# A nanobody against 5-formyltetrahydrofolate cyclo-ligase

The target is 5-formyltetrahydrofolate cyclo-ligase from Jeotgalibacillus, an enzyme of folate metabolism. The site spans its N-terminal helical region, several strands and nearby loops, presenting charged side chains, aromatic rings and a glycine-rich stretch. Every structure and outcome here comes from computation, with no experiment behind it.

Target sequence: MNKKQLRRDKQQQLLSISEESYNKRSCRIHESLFSLKQWQDSSTIGITVSRFPEVDTRRIIERCWEEKKKVAVPRCIPKSRQMIFYELTSFGQLEETFFGLLEPTTTLTPVLSQDIDFLVVPGLLYERNGYRLGFGGGYYDRFLEKYEGKTVSLCFEEQLTDHLPIEHYDLPVKTLIGEGWVKEIV

Starting nanobody: QVQLQESGGGLVQPGGSLRLSCAASGFTFRSYDMSWVRQAPGEGREWVSSITAFTGETYYADSVKGRFTIARDNVKNTLYLLMDSLKSDDTAVYYCARVVILAFDIDPSWGQGTQVTVSS

The two are predicted to dock like this:
Amino acid sequence: MNKKQLRRDKQQQLLSISEESYNKRSCRIHESLFSLKQWQDSSTIGITVSRFPEVDTRRIIERCWEEKKKVAVPRCIPKSRQMIFYELTSFGQLEETFFGLLEPTTTLTPVLSQDIDFLVVPGLLYERNGYRLGFGGGYYDRFLEKYEGKTVSLCFEEQLTDHLPIEHYDLPVKTLIGEGWVKEIV
Amino acid sequence: QVQLQESGGGLVQPGGSLRLSCAASGFTFRSYDMSWVRQAPGEGREWVSSITAFTGETYYADSVKGRFTIARDNVKNTLYLLMDSLKSDDTAVYYCARVVILAFDIDPSWGQGTQVTVSS
Repeated sequence: MNKKQLRRDKQQQLLSISEESYNKRSCRIHESLFSLKQWQDSSTIGITVSRFPEVDTRRIIERCWEEKKKVAVPRCIPKSRQMIFYELTSFGQLEETFFGLLEPTTTLTPVLSQDIDFLVVPGLLYERNGYRLGFGGGYYDRFLEKYEGKTVSLCFEEQLTDHLPIEHYDLPVKTLIGEGWVKEIV
Repeated sequence: QVQLQESGGGLVQPGGSLRLSCAASGFTFRSYDMSWVRQAPGEGREWVSSITAFTGETYYADSVKGRFTIARDNVKNTLYLLMDSLKSDDTAVYYCARVVILAFDIDPSWGQGTQVTVSS
């Protein structure tokens, strides 16, 4: 199976979601996330700042600050395809980079992967055992090789599939959260 | 079948103004983030400005903040860049881009470009 074509086809499907549906469905996923004991017990949350059509994470980040949780947001290093997480205490600490991508400034405090106890892992497609098809950059695949904390992916119904080309080096997430449901894997 | 056609470039004096347009077809324009990117002679492409789908949030490179305004018309499927207080450093080919950003992957589709020359 051609992963590039699968990504392109799924991106098109997700981009067809209306703004009203996107907001409503994201909220249902948030409700399921905030009800998790794992979420409630976590102190340091690793999470990206989402763009449509990713499940909305901005409200999740705000909820972290309301609950006095530490928020760690990644900045990518394209040469090595690695990420460094930085502690974010307000959206004003993000800088606009290429194509309006929002990344934390490098003057912020780095957060080591071992200090992140709850990681929200983005992806394009997910299968029932927690394997995911990412966006092609490999950043999270590399990060997950060394990361041993809790992993959660947030998905719209369209992102579920029965058939995903899985390589022997692929690492699954431990929990999937969908629209009104939670599936713990492993 | 993505088609992006830029227009509105030209020669202008320092301090002058131009409005660039980008007519879009072959995709659901309102559902995509759109950007302007420029390329000066002998340089790489430099991101200029973006406007998001849905919320219409606007972002600008530091070099153009306060001088340039990005706008979109989802009825006419047209992206605009209003450029005021032009400087010689703004001389470049300006490209319209349809952009998909998922996590850190940026997947642009490009137009053909329109030349802007700021010269006395």

Residues are numbered sequentially along each chain, without an antibody numbering scheme. In the starting model, the binder's third complementarity-determining region (CDR3) reaches toward target Glu54 and Phe135, CDR1 lies against target Leu15, and several binder side chains surround target Phe99. Each candidate is made from the baseline, the best design so far, and compared with it.

## The N-terminal helix and target Arg51

The first candidate carries V100L in CDR3, where the binder's valine only grazes target Gln11 and Leu15. It outperforms the starting design in silico and becomes the baseline. Leu100 rests against both helix residues, which suggests that the longer side chain closes a gap.

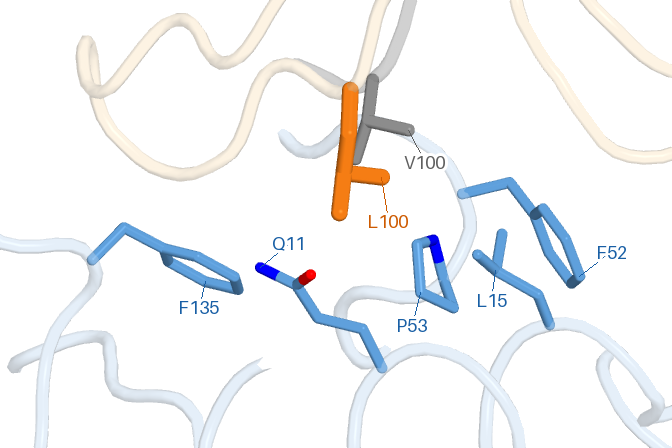
V100L beside target Gln11, Leu15 and Phe135, with the old side chain in gray, the new one in orange and target residues in blue. These views use one predicted model apiece and draw its polar contacts as dashes; the description keeps to bonds found in a majority of the models.

Next, S31L in CDR1 is paired with T52Y in CDR2. Binder Ser31 touches target Leu15 and hydrogen-bonds to its backbone, while binder Thr52 hardly reaches target Arg51. In silico, the pair outperforms the baseline by a wide margin, and both mutations are kept. Tyr52 lies against target Arg51 and hydrogen-bonds to it and to the backbone of target Gly100, whereas Leu31 only brushes target Leu15 and Ser16. Tyrosine's reach and hydroxyl offer a plausible explanation, but this candidate cannot separate the two mutations.

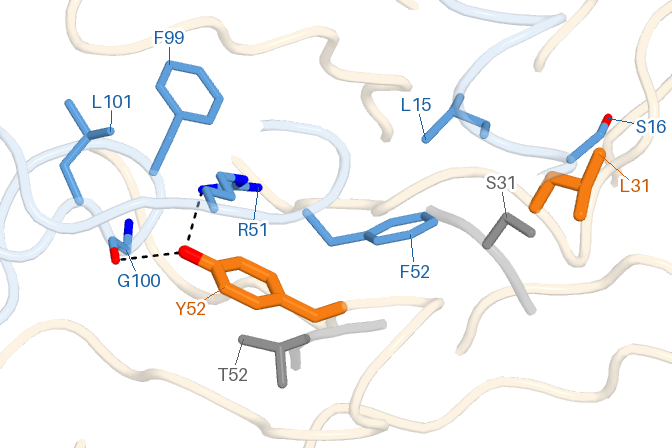
T52Y and S31L with target Leu15, Ser16, Arg51 and Gly100.

## CDR3 and the surfaces around target Phe135

The following candidate combines V99L, L102N and I106E. Binder Val99 and Ile106 both contact target Phe99, and binder Leu102 sits among target Glu54, Gly123, Leu124, Gly134 and Phe135. This combination underperforms heavily in silico and is discarded. The binder shifts: Leu99 and Glu106 are off target Phe99, Glu106 forms a salt bridge with target Arg8, and Asn102 holds only target Phe135. The new polar contacts probably fail to repay the lost hydrophobic packing.

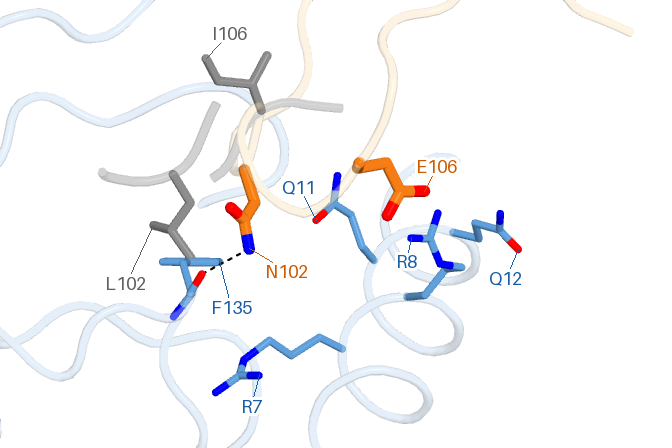
L102N and I106E near target Arg8, Gln11 and Phe135, with the old binder superimposed on the new pose.

L102F and I106L change the same binder leucine, beside target Leu124 and Phe135, and the same isoleucine, on target Phe99. The candidate underperforms in silico, so the baseline stands. Phe102 keeps most of the leucine's neighbors and adds target Pro53, while Leu106 adds target Phe98. Elsewhere, binder Ser109 loses a hydrogen bond to target Arg8. The new shapes may seat the loop less comfortably, though neither mutation can be singled out.

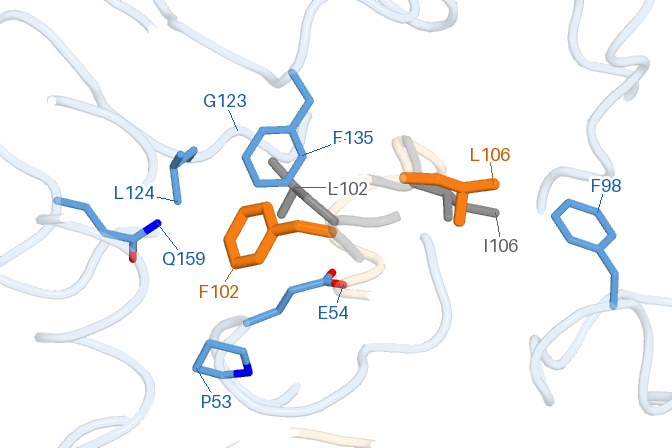
L102F and I106L with target Pro53, Glu54, Phe98, Leu124 and Phe135.

L31I, L100T and D107K come together. In the baseline, Leu31 lightly touches target Leu15 and Ser16, Leu100 contacts target Gln11 and Phe135, and Asp107 forms a salt bridge with target Arg8. The result greatly underperforms in silico and is dropped. The model cannot place this binder reliably, so its contacts are unknown. A lysine facing an arginine could be repelled, and threonine offers less hydrophobic surface than leucine, but both explanations are conjecture.

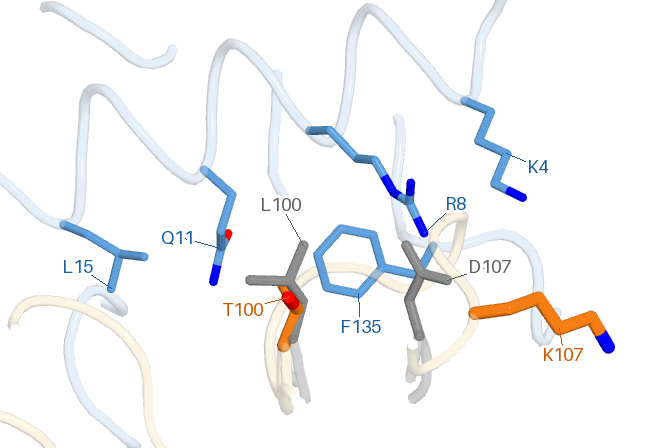
L100T and D107K overlaid on the earlier design's pose, near target Arg8, Gln11 and Phe135.

A103G removes the methyl group from a binder residue that touches target Pro122 and hydrogen-bonds through its backbone to target Glu54. The candidate roughly matches the baseline in silico, and alanine stays. Gly103 has only faint contact with target Glu54, and binder Asp105 and Ser109 also lose hydrogen bonds. The contacts do not explain why these losses cost so little.

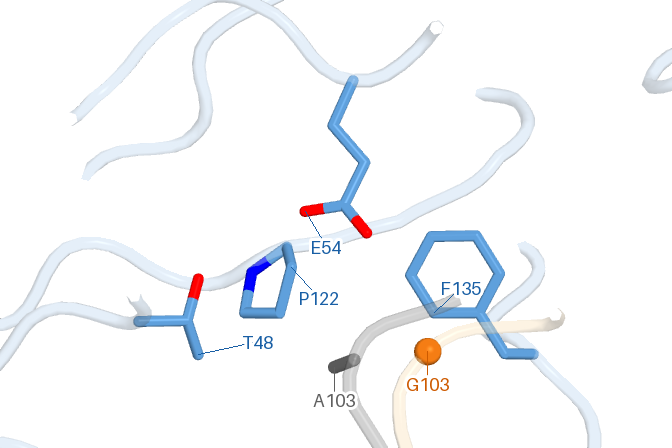
A103G with target Thr48, Glu54, Pro122 and Phe135.

Another candidate carries I101T, F104I and D105A. Binder Ile101 contacts target Arg51 and Leu101, and binder Phe104 occupies a pocket lined by target Pro74, Arg75, Cys76, Met83, Glu103 and Tyr139. Binder Asp105 hydrogen-bonds to the backbone of target Phe135 and Gly137. In silico it underperforms severely, and none of the mutations is retained. No dependable binding arrangement emerges. Trimming hydrophobic bulk and removing a hydrogen-bond acceptor at once may leave CDR3 with too little to hold it in place.

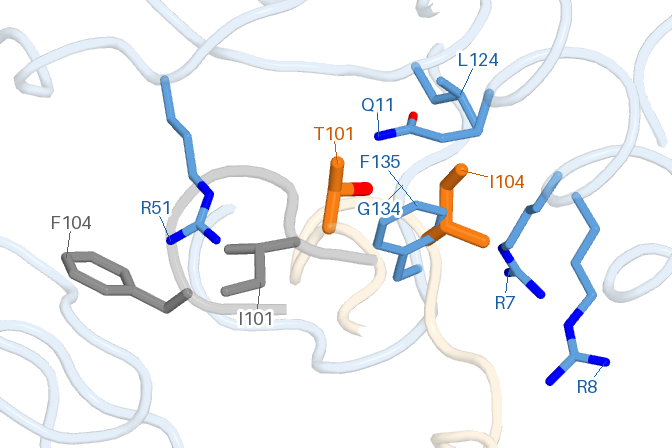
F104I and I101T overlaid on the earlier design's pose, with target Arg8, Arg51, Leu124 and Phe135.

D105N alone swaps a carboxylate for an amide where the binder meets the backbone of target Phe135 and Gly137. This mutation underperforms in silico and is set aside. Asn105 keeps its contacts with target Phe135 but loses the hydrogen bond to Gly137. Glycine-rich loops often cradle anions with their backbone NH groups, so aspartate probably suits this one better than a neutral residue of similar size.

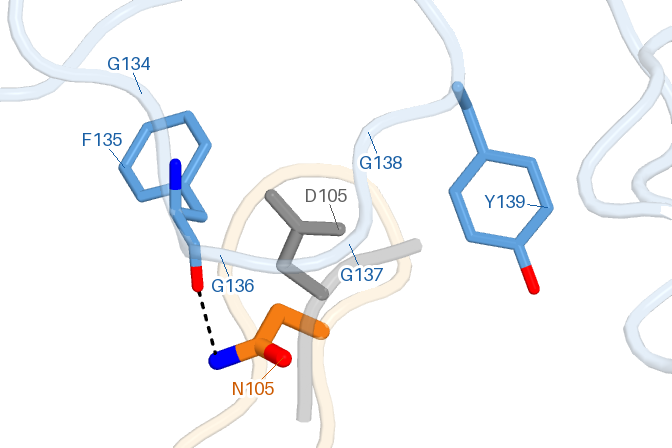
D105N beside the target stretch from Gly134 to Tyr139.

D107T replaces the binder aspartate paired with target Arg8. The baseline outperforms this candidate in silico, so Asp107 remains. Thr107 makes no consistent target contact, and binder Leu100 and Leu102 lose some packing. Removing a negative charge near the target's basic helix is a likely cost, although a change in how the loop sits could also contribute.

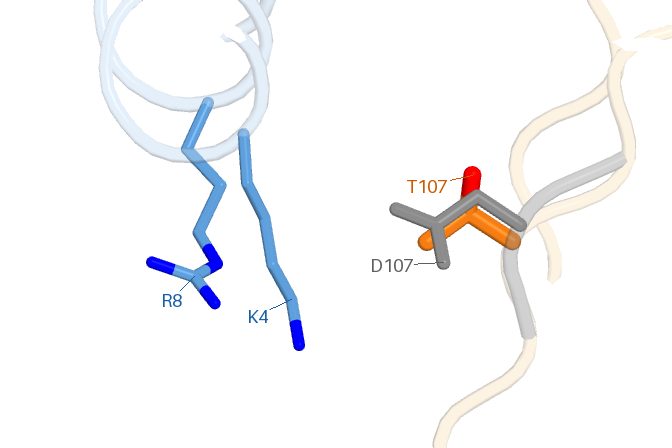
D107T with target Lys4 and Arg8.

L102W, F104N and P108I alter the binder leucine beside target Leu124, the phenylalanine in the pocket by target Met83, and a proline that skims target Arg8. The candidate comes out about level in silico and is not adopted. Trp102 reaches target Leu14 and Pro53 and hydrogen-bonds to the backbone of target Gly123. Asn104 gives up the pocket and touches target Leu101, while Ile108 meets target Phe99. Gains at binder positions 102 and 108 may offset a loss at 104.

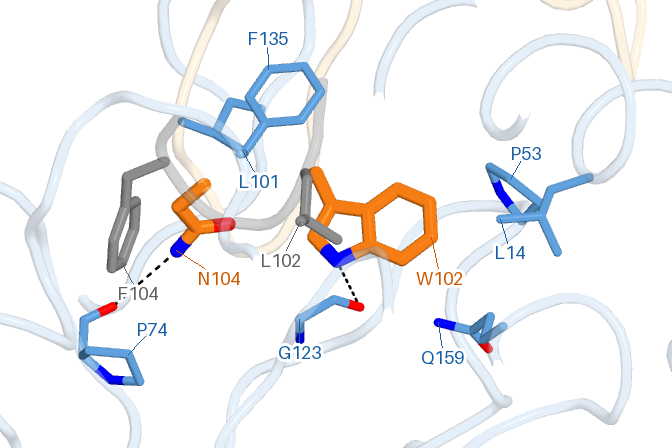
L102W and F104N with target Leu14, Pro53, Pro74, Leu101 and Gly123.

## CDR1 and CDR2 at the edges of the site

T58L changes a CDR2 threonine that has no lasting contact with the target. It outperforms the baseline in silico and is carried forward. Leu58 makes no lasting contact either, and binder Asp107 and Ser109 lose their links to target Arg8. The contacts leave this gain unexplained, but they show that a design can improve without that salt bridge appearing in its model.

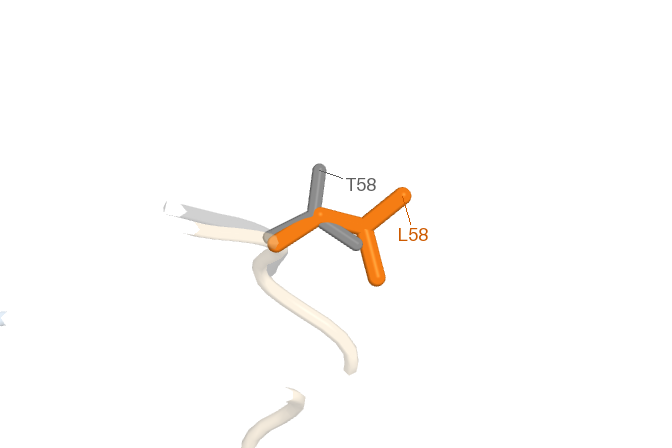
T58L, with no target residue near enough to be drawn.

L31S restores the starting serine where the binder's leucine now rests on target Leu15. The candidate underperforms sharply in silico, and leucine stays. Ser31 scarcely meets target Leu15, and binder Tyr52 loses a hydrogen bond to the backbone of target Phe99. This single mutation suggests that hydrophobic bulk at position 31 matters more than its modest contacts imply. It also cautions against crediting the earlier paired gain to Tyr52 alone.

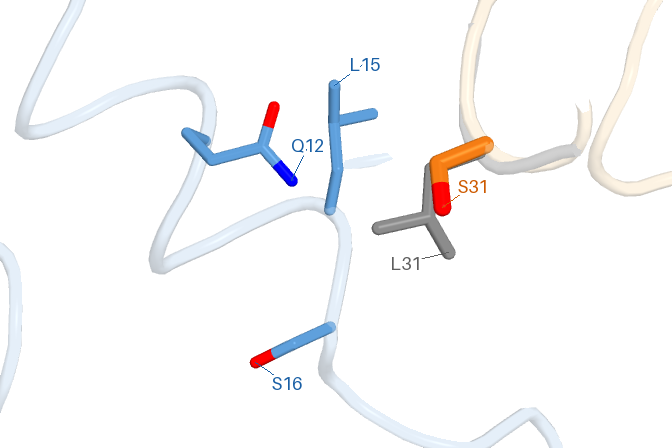
L31S with target Gln12, Leu15 and Ser16.

Y59R replaces a CDR2 tyrosine lying against target Glu96 and Gly100. In silico this candidate underperforms, leaving the baseline unchanged. Arg59 forms a salt bridge with target Glu96, but it loses target Gly100 and comes close to target Arg58. Repulsion and the loss of ring packing may outweigh the new charge pair.

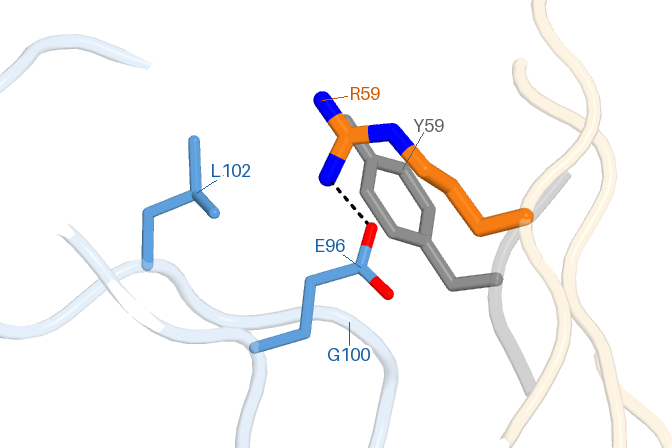
Y59R with target Glu96, Gly100 and Leu102.

L31I, F54R and T55K span CDR1 and CDR2. Binder Leu31 contacts target Leu15, binder Phe54 contacts target Glu19, Tyr22 and Phe52, and binder Thr55 has no regular partner. Together they outperform the baseline in silico, and all three are kept. Ile31 stays on target Leu15. Arg54 lies along target Glu19 and Phe52 and hydrogen-bonds to the backbone of target Ile17, while Lys55 forms a salt bridge with target Glu19. The links from binder Asp107 and Ser109 to target Arg8 also return. Positive charge plausibly suits the surface around this glutamate, though each mutation's share is unknown.

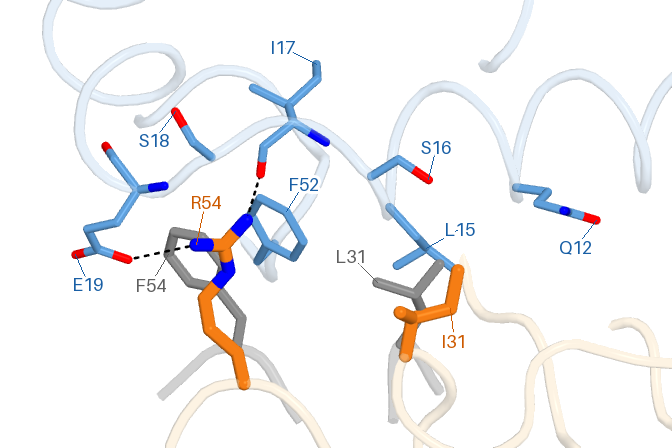
F54R and L31I with target Leu15, Ile17, Glu19 and Phe52.

## Target Gln12 and the glycine-rich loop

Y32N is paired with L102P. Binder Tyr32 lies on target Gln12 and Leu15 and hydrogen-bonds to the glutamine, while binder Leu102 contacts target Glu54, Gly123, Leu124 and Phe135. The pair underperforms by a large margin in silico and is discarded. Asn32 hardly reaches the helix, Pro102 retains only target Phe135, and binder Ala103 loses its hold on target Glu54 and Pro122. Both replacements are smaller, and proline restricts the backbone, so lost packing and a distorted CDR3 are reasonable suspects.

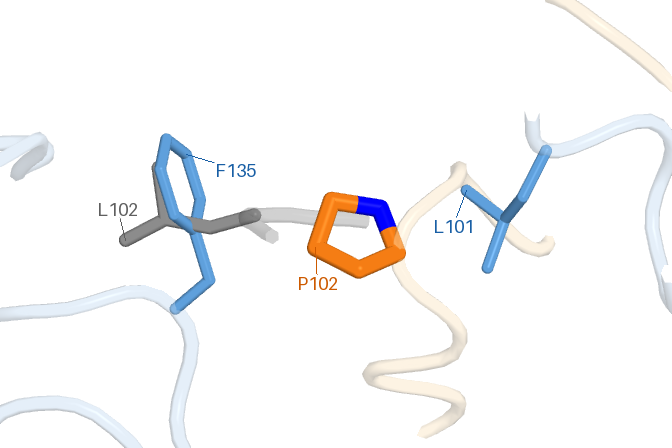
L102P near target Leu101 and Phe135, with the old binder superimposed on the new pose.

D105T changes the binder aspartate that now hydrogen-bonds to the backbone of target Phe135, Gly137 and Gly138. The candidate underperforms in silico, so aspartate is retained. Thr105 still touches target Phe135 and Gly137, but the hydrogen bonds are gone. As with asparagine, the result suggests that this loop prefers a carboxylate.

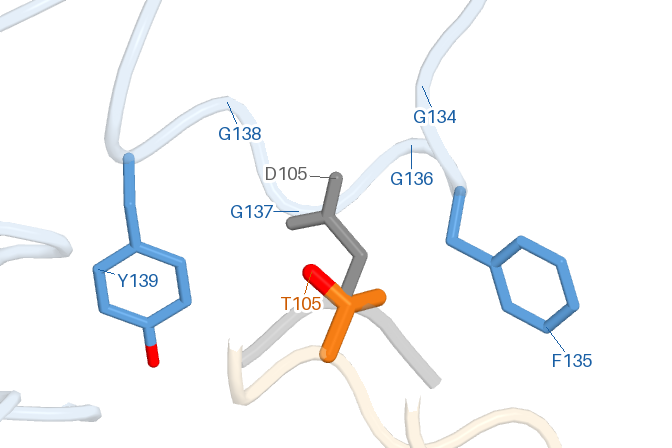
D105T beside target Phe135, Gly137 and Gly138.

## The interface as a whole

The best design overall carries S31I, T52Y, F54R, T55K, T58L and V100L. It far outperforms the starting nanobody in silico, and its interface is predicted with confidence.

Final nanobody: QVQLQESGGGLVQPGGSLRLSCAASGFTFRIYDMSWVRQAPGEGREWVSSIYARKGELYYADSVKGRFTIARDNVKNTLYLLMDSLKSDDTAVYYCARVLILAFDIDPSWGQGTQVTVSS

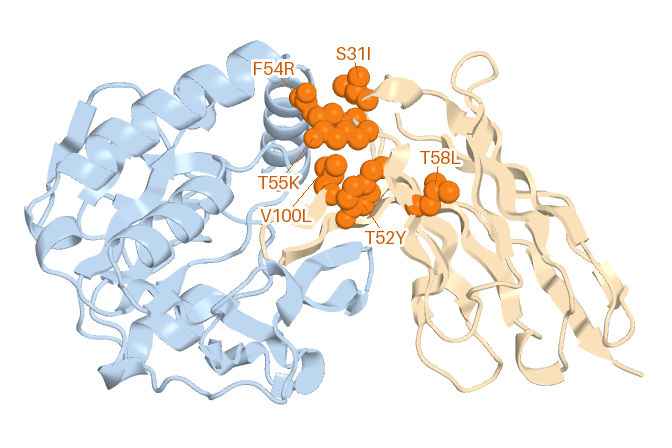
The whole final complex, with the target in pale blue, the binder in pale orange and side chains that differ from the start as orange spheres.

The predictions favor a CDR3 that combines hydrophobic packing with well-placed acids. Binder Leu100 meets target Gln11 and Phe135, Leu102 sits by target Leu124, and Phe104 fills the pocket at target Met83 and Tyr139, although a combination lacking that phenylalanine holds level. Aspartate is preferred at binder position 105, against the glycine-rich backbone, and at 107, near target Arg8. Binder Val99 and Ile106 join framework Val37 and Trp47 around target Phe99.

In the other loops, the favored binder has leucine or isoleucine at 31 against target Leu15, with tyrosines at 32, 52 and 59 beside target Gln12, Arg51 and Glu96, respectively. It also has basic residues at 54 and 55 near target Glu19, supported only as part of a combination, and leucine at 58, for reasons the contacts do not reveal.

The predictions argue against serine at binder position 31, arginine at 59, asparagine or threonine at 105, and threonine at 107. Less directly, because the evidence comes from combined mutations, they discourage asparagine or proline at 102 and thinning the hydrophobic cover over target Phe99.